# A nanobody against a Burkholderia DUF1064 protein

The surface this binder covered lay where several strands met the end of a helix and the loop after it. It mixed hydrophobic side chains with charged ones and exposed backbone groups. It belonged to a DUF1064 domain-containing protein from Burkholderia, and the sequence used may be just one domain.

Target: RSRWFHLIQLQAAGVIRNLQLQVPFVLTDRKQRDDGTWERASKYVADFVYIDVATGKQVVEDVKSAATRKNRTYIQKRKQMLEKYDITIKEV

Starting nanobody: EVQLVESGGGLVQAGGSLGLSCSASGLLFSFSEMGWYRQAPGKQREFVARIKANGKIDYADTVKGRFTISRDNAKNTVYLQMNSLKPEDTAVYYCSSIDPSGETYWGQGTLVTVSS

A model of the two together, with the target as the first chain:
Amino acid sequence: RSRWFHLIQLQAAGVIRNLQLQVPFVLTDRKQRDDGTWERASKYVADFVYIDVATGKQVVEDVKSAATRKNRTYIQKRKQMLEKYDITIKEV
Amino acid sequence: EVQLVESGGGLVQAGGSLGLSCSASGLLFSFSEMGWYRQAPGKQREFVARIKANGKIDYADTVKGRFTISRDNAKNTVYLQMNSLKPEDTAVYYCSSIDPSGETYWGQGTLVTVSS
């Protein structure tokens, strides 16, 4: 049932290519606060990024349970991925 | 390995036009911000244009209305169309990239010379 194992098989079959794991996407850059301290960058780390060979398009994929899809932190990051990168995350 | 390779530089008369291109390899191109900077002799490198992954575009005030940045994600290529060129546009033009992890990459540059 491992999604990683399934994606490896799809790549071996030539259905996808350039499979990458745990790919970070910066959502907000670090920024200095008024008191001189720093706000850390925020990131979304995608489970998988690959190219769909049939379409030539890059796909950002993440394995999410129904409960995790409703998590407020995830929802905020999902929205930021769309706004900053024009990426609709494929949720599996 | 990330590589950015500029092409299209050359000599052009004032008032003329020139198109630059930059081919990228080794990066998540469609998710990267692409841009152009230039450096004239004896001056600091300056921002010209950028096109973000979401398609938003910024230009330096000195080139607005004359230059157009675009990208072709299928070809991993970013372009700079330069119209109404002036001698002040003479510089080495550099392609830049910021990938999703925040890393910045630079090309080797292509020389543009605008004669009066």

All structures and changes in binding were computed, and none was checked by experiment. Numbering runs sequentially along each chain, without an antibody scheme.

Initially, the binder's CDR1 placed Phe31 against target Phe25, Gln58, Val60 and Ile87, while its Ser30 hydrogen-bonded to Gln58. CDR2 met the helix, and CDR3 lay along a strand. At each step, a script made swaps in the baseline, the best design up to then.

## 1. p.Leu28Val and p.Phe29Leu

Together, p.Leu28Val and p.Phe29Leu in CDR1 were predicted to weaken binding greatly and were dropped. Binder Leu28 had grazed target Gln20, Val23, Val49 and Gln58, and Phe29 only Gln58. The variant had no reliable pose. Smaller side chains may have supported the loop less well, but neither swap was tested alone.

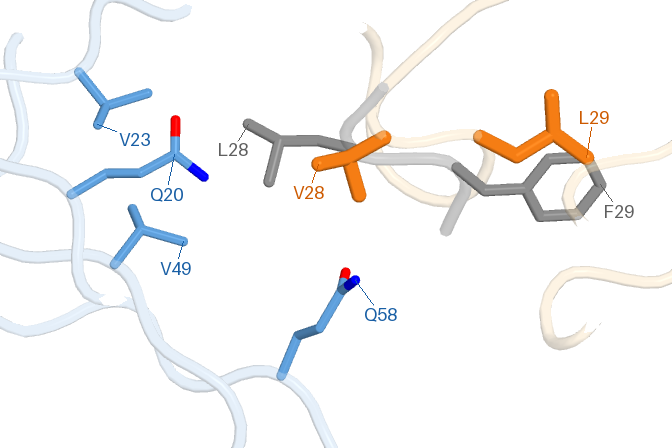
Binder p.Leu28Val and p.Phe29Leu with target Gln20, Val23, Val49 and Gln58, showing old side chains in gray, new ones in orange and target residues in blue. These views use one predicted model apiece and draw its polar contacts as dashes; a bond that most other predictions lack is treated as absent in the text.

## 2. p.Pro100Tyr

With p.Pro100Tyr in CDR3, predicted affinity fell sharply, so proline stayed. It had rested on target Phe25 and made a backbone-to-backbone hydrogen bond with Val26. The tyrosine variant could not be placed with confidence, perhaps because its bulky ring did not fit there.

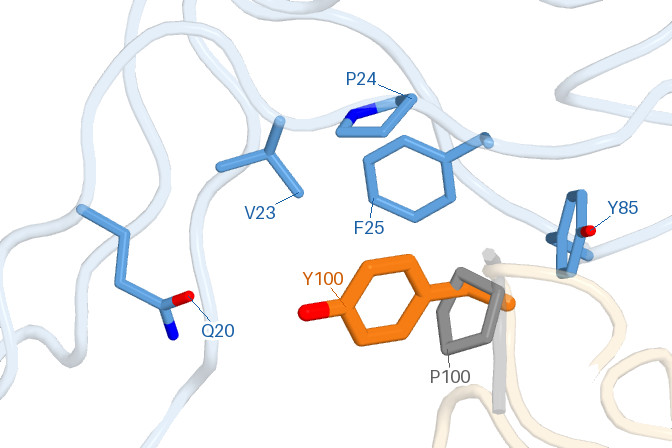
Binder p.Pro100Tyr with target Gln20, Val23, Pro24, Phe25 and Tyr85.

## 3. p.Asn54Gln and p.Lys56His

The CDR2 pair p.Asn54Gln and p.Lys56His was expected to give a far weaker binder and was discarded. Binder Asn54 had hydrogen-bonded to the backbone of target Glu83 and leaned on Lys84, while Lys56 had no stable contact. No dependable pose emerged. The longer glutamine may have misplaced the amide, though histidine could also have contributed.

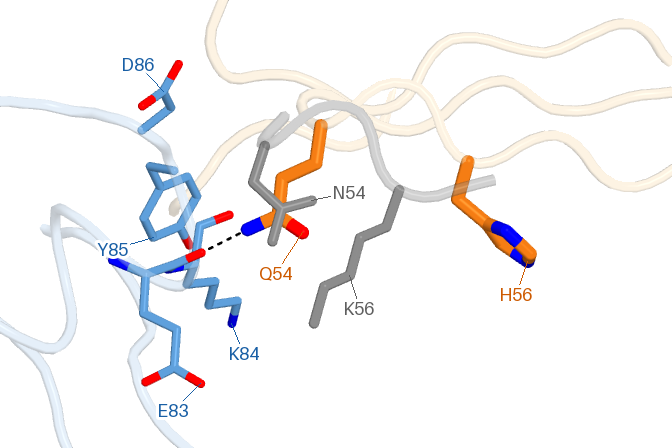
Binder p.Asn54Gln and p.Lys56His with target Glu83, Lys84, Tyr85 and Asp86.

## 4. p.Asn54Gly

On its own, p.Asn54Gly was predicted to weaken binding severely and was not kept. The pose again became uncertain. Glycine had no side chain to offer target Glu83 or Lys84, suggesting that asparagine helped anchor CDR2 at the helix end.

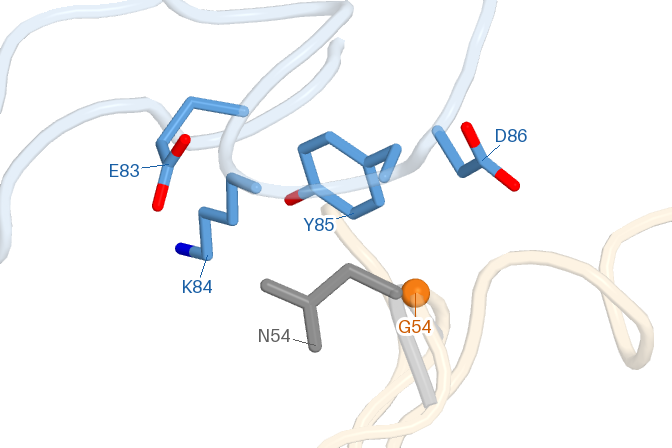
Binder p.Asn54Gly, laid onto the earlier design's pose, with target Glu83, Lys84, Tyr85 and Asp86.

## 5. p.Pro100Gln

Predicted affinity rose with p.Pro100Gln, which entered the baseline. Glutamine kept proline's contacts with target Phe25 and Val26, added packing against Val23 and Tyr85, and hydrogen-bonded to the Pro24 backbone. Its own backbone also bonded to Tyr85, and binder Leu28 settled against target Val49.

Unlike proline, glutamine has a backbone NH to donate. Its slender side chain and polar tip probably also suited this spot better than tyrosine's ring.

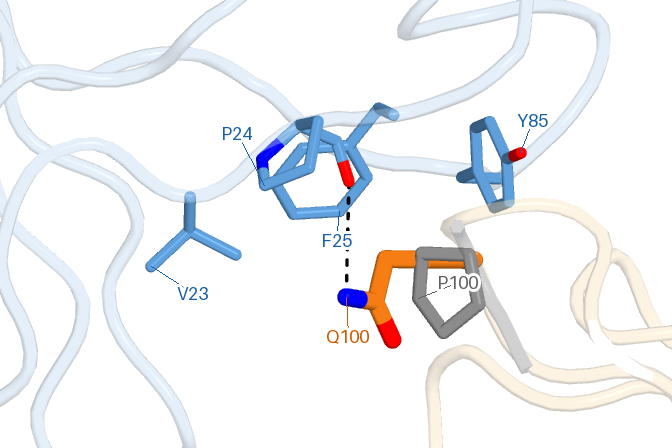
Binder p.Pro100Gln with target Val23, Pro24, Phe25 and Tyr85.

## 6. p.Ser30Arg

The CDR1 swap p.Ser30Arg left predicted affinity about level, and serine remained. In this baseline, serine only brushed target Gln58. Arginine lay against Gln58 and hydrogen-bonded to the backbone of Tyr85 and Asp86. Why these additions brought no clear gain was not evident.

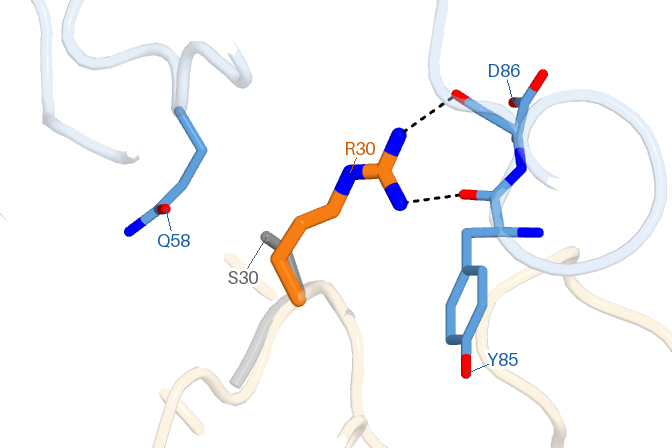
Binder p.Ser30Arg with target Gln58, Tyr85 and Asp86.

## 7. p.Ser101Thr

No real change in binding was predicted for p.Ser101Thr in CDR3, so it was set aside. Both residues merely skimmed target Pro24 and Val26. The extra methyl group found no firm contact, and binder Gln100 lost its packing on target Val23.

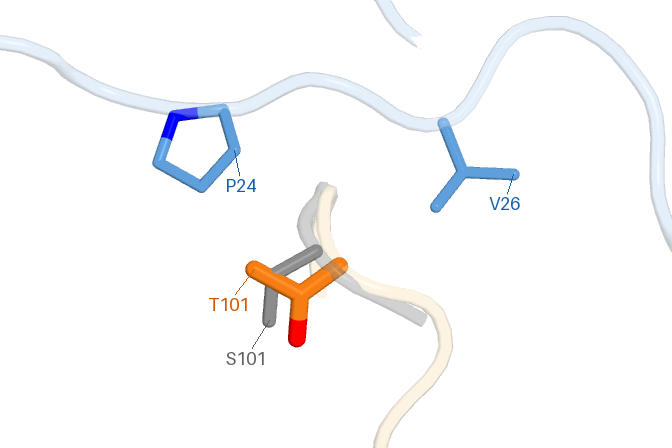
Binder p.Ser101Thr with target Pro24 and Val26.

## 8. p.Gly55Arg and p.Ser101Ala

Combining p.Gly55Arg in CDR2 with p.Ser101Ala in CDR3 was predicted to strengthen binding, and both joined the baseline. Binder position 55 had no lasting target contact before or after, and alanine, like serine, hardly reached target Pro24 and Val26. These contacts did not explain the gain, and neither swap could be credited separately.

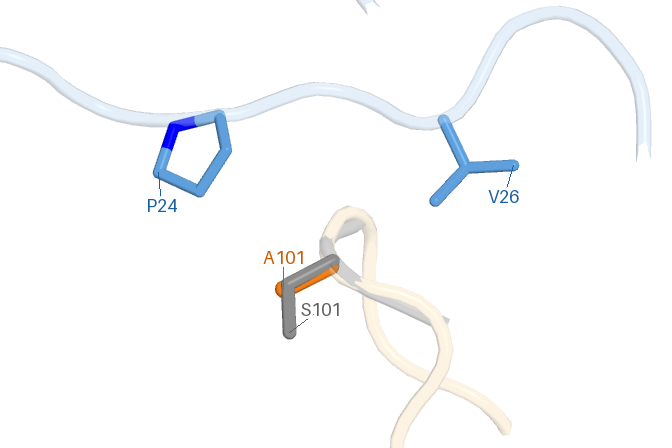
Binder p.Ser101Ala with target Pro24 and Val26.

## 9. p.Gly102Val

The variant carrying p.Gly102Val in CDR3 was expected to be a weaker binder and went no further. Valine packed against target Val26, which glycine had scarcely touched. Its branched side chain may have constrained the loop at a cost greater than that contact was worth.

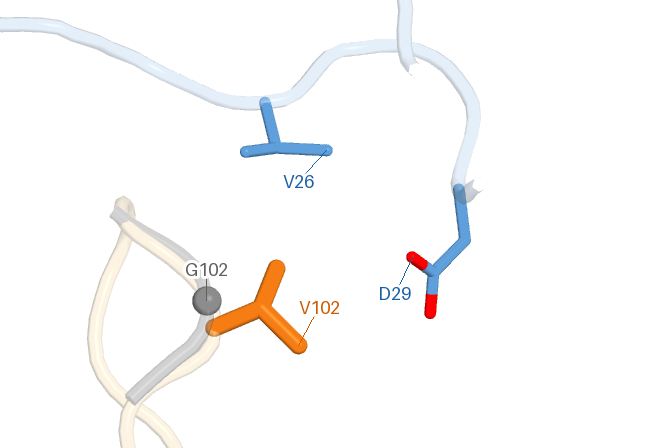
Binder p.Gly102Val with target Val26 and Asp29.

## 10. p.Asn54Lys

Under p.Asn54Lys, predicted affinity fell, and asparagine was retained. Lysine preserved the bond to the target's Glu83 backbone and the packing on Lys84, and also reached Asp86. However, binder Ala53 came off target Tyr85, and binder Lys56 lost a salt bridge to Glu83 that the baseline had by then acquired. The longer side chain may have unsettled its neighbors.

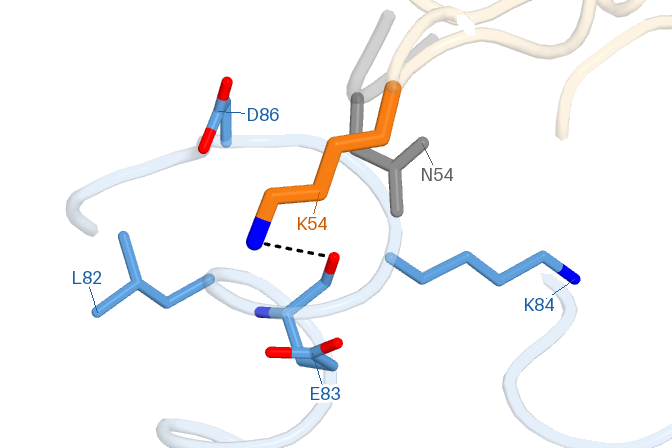
Binder p.Asn54Lys with target Leu82, Glu83, Lys84 and Asp86.

## 11. p.Ser30Arg

On the current baseline, p.Ser30Arg was predicted to strengthen binding and was carried forward. Arginine again replaced a glancing contact with packing on target Gln58 and hydrogen bonds to the Tyr85 and Asp86 backbone, a natural role for its long reach and multiple donors. This time, binder Phe31 also gained packing on Tyr85. The baseline differed from step 6 only by Arg55 and Ala101, so the swap's value appeared to depend on context.

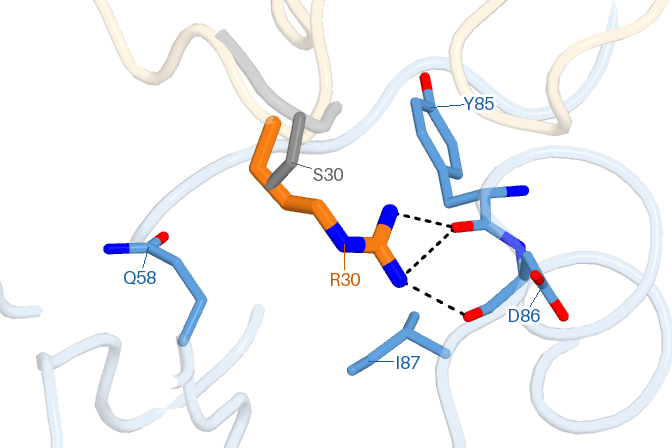
Binder p.Ser30Arg with target Gln58, Tyr85, Asp86 and Ile87.

## 12. p.Arg30Lys and p.Asn54Tyr

A much weaker binder was expected from p.Arg30Lys with p.Asn54Tyr, and neither was adopted. Lysine kept arginine's charge but held no steady contact. Tyrosine rested on target Asp86 in place of asparagine's contacts with Glu83 and Lys84. Binder Lys56 also lost its salt bridge, and Gln100 its contact with target Val23. With both sites disrupted, the cost could not be apportioned.

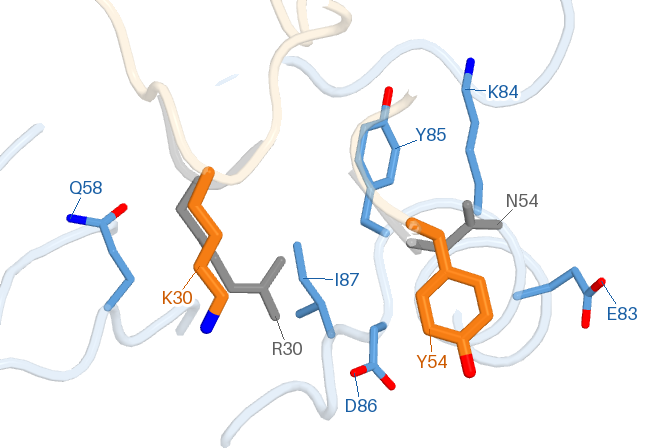
Binder p.Arg30Lys and p.Asn54Tyr with target Gln58, Glu83, Lys84, Tyr85, Asp86 and Ile87.

## 13. p.Arg30Asp and p.Ala53Tyr

When p.Arg30Asp was paired with p.Ala53Tyr, predicted affinity fell steeply, and the baseline stood. Aspartate still touched target Gln58 but, being short and a poor donor, lacked arginine's bonds to the target backbone. Tyrosine added target Lys84 to alanine's contact with Tyr85, yet binder Asn54 and Lys56 lost their hold on the helix. Crowding by the ring was plausible, though either swap could have driven the decline.

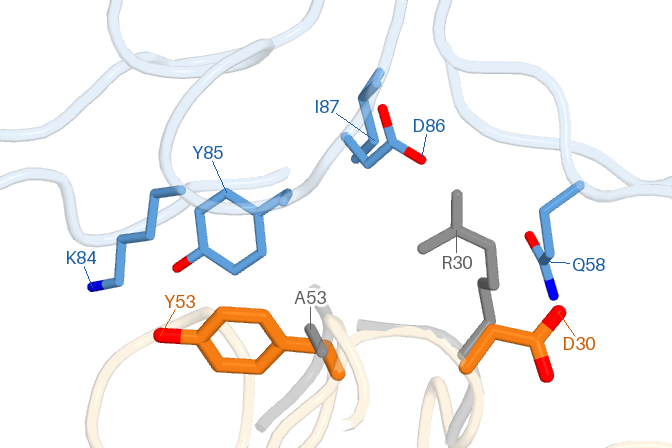
Binder p.Arg30Asp and p.Ala53Tyr with target Gln58, Lys84, Tyr85, Asp86 and Ile87.

## 14. p.Phe31Tyr

In CDR1, p.Phe31Tyr was predicted to weaken binding, so phenylalanine stayed. Both rings sat against target Phe25, Gln58, Val60, Tyr85 and Ile87, leaving no lost contact to explain the result. The added hydroxyl may have been costly to bury in this largely hydrophobic patch.

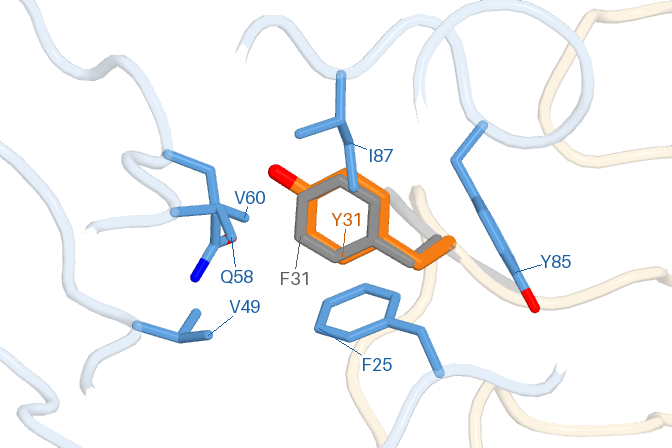
Binder p.Phe31Tyr with target Phe25, Val49, Gln58, Val60, Tyr85 and Ile87.

## 15. p.Gly102Ala

With p.Gly102Ala, the design was expected to bind about as well as before, and glycine was kept. Alanine turned a faint touch on target Val26 into packing, as valine had. The position seemed to tolerate a methyl group without profiting from it.

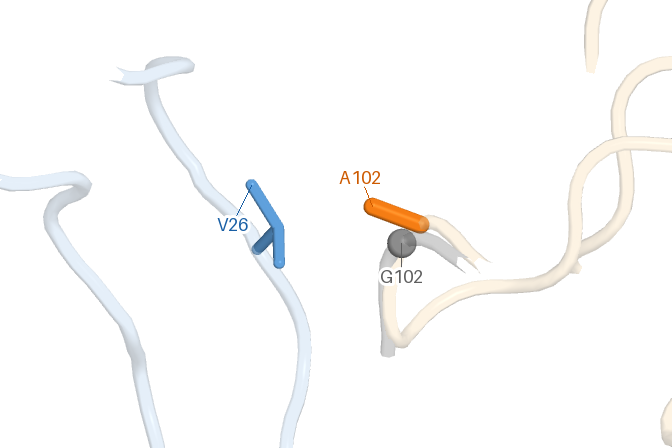
Binder p.Gly102Ala with target Val26.

## 16. p.Ala101Lys

Predicted affinity held roughly steady after p.Ala101Lys, which was not taken up. Lysine lay against target Pro24, which alanine had only grazed, but binder Gln100 lost its packing on Val23 and its backbone bond to Tyr85. The gain and losses may have canceled.

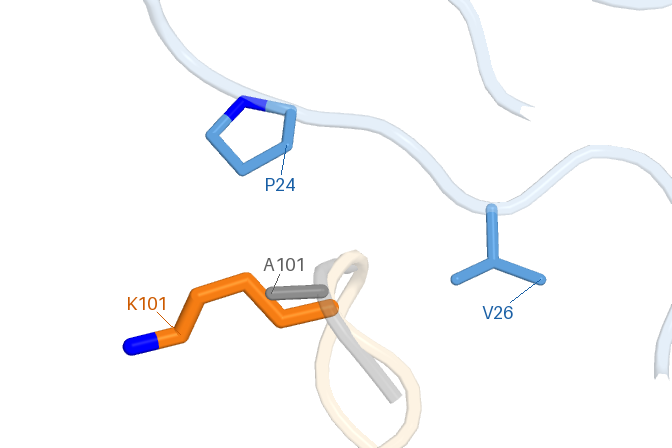
Binder p.Ala101Lys with target Pro24 and Val26.

## What this target wanted from a binder

The best design came from step 11 and carried p.Ser30Arg, p.Gly55Arg, p.Pro100Gln and p.Ser101Ala. It had a confidently modelled interface and was expected to be a far stronger binder than the starting nanobody.

Final nanobody: EVQLVESGGGLVQAGGSLGLSCSASGLLFRFSEMGWYRQAPGKQREFVARIKANRKIDYADTVKGRFTISRDNAKNTVYLQMNSLKPEDTAVYYCSSIDQAGETYWGQGTLVTVSS

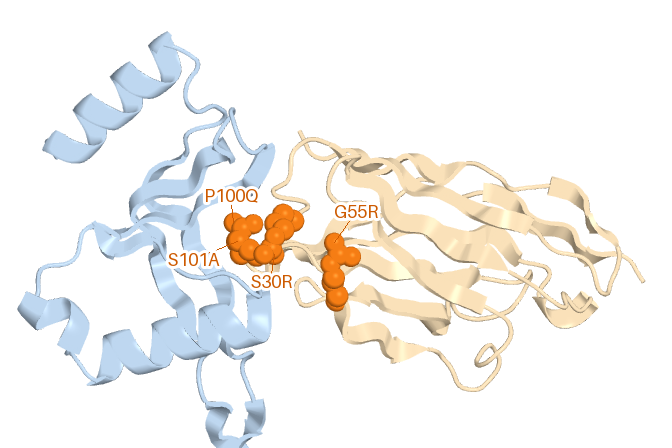
The whole final complex, with the target in pale blue, the binder in pale orange and side chains that differ from the start as orange spheres.

In CDR1, the predictions favored a nonpolar ring, Phe31, on the patch around target Phe25, Val60 and Ile87. Beside it, in the final context, they favored Arg30 reaching the target backbone at Tyr85 and Asp86. Binder Leu28 added packing on target Val49.

In CDR2, they favored the short amide of Asn54 bonding to the target's Glu83 backbone, with a small Ala53 on Tyr85 and a positive Lys56 paired with Glu83. In CDR3, they favored a slim, polar Gln100 that both packed and hydrogen-bonded along target Val23 to Val26. Binder position 101 was permissive, while 102 was best kept small.

The predictions argued against tyrosine at binder positions 31 and 100, valine at 102, and every tested replacement of Asn54. With less certainty, since the swaps came in pairs, they also disfavored shrinking Leu28 and Phe29, enlarging Ala53, or exchanging Arg30 for lysine or aspartate. Extra packing alone was no guarantee of higher predicted affinity, especially where neighboring residues lost their contacts.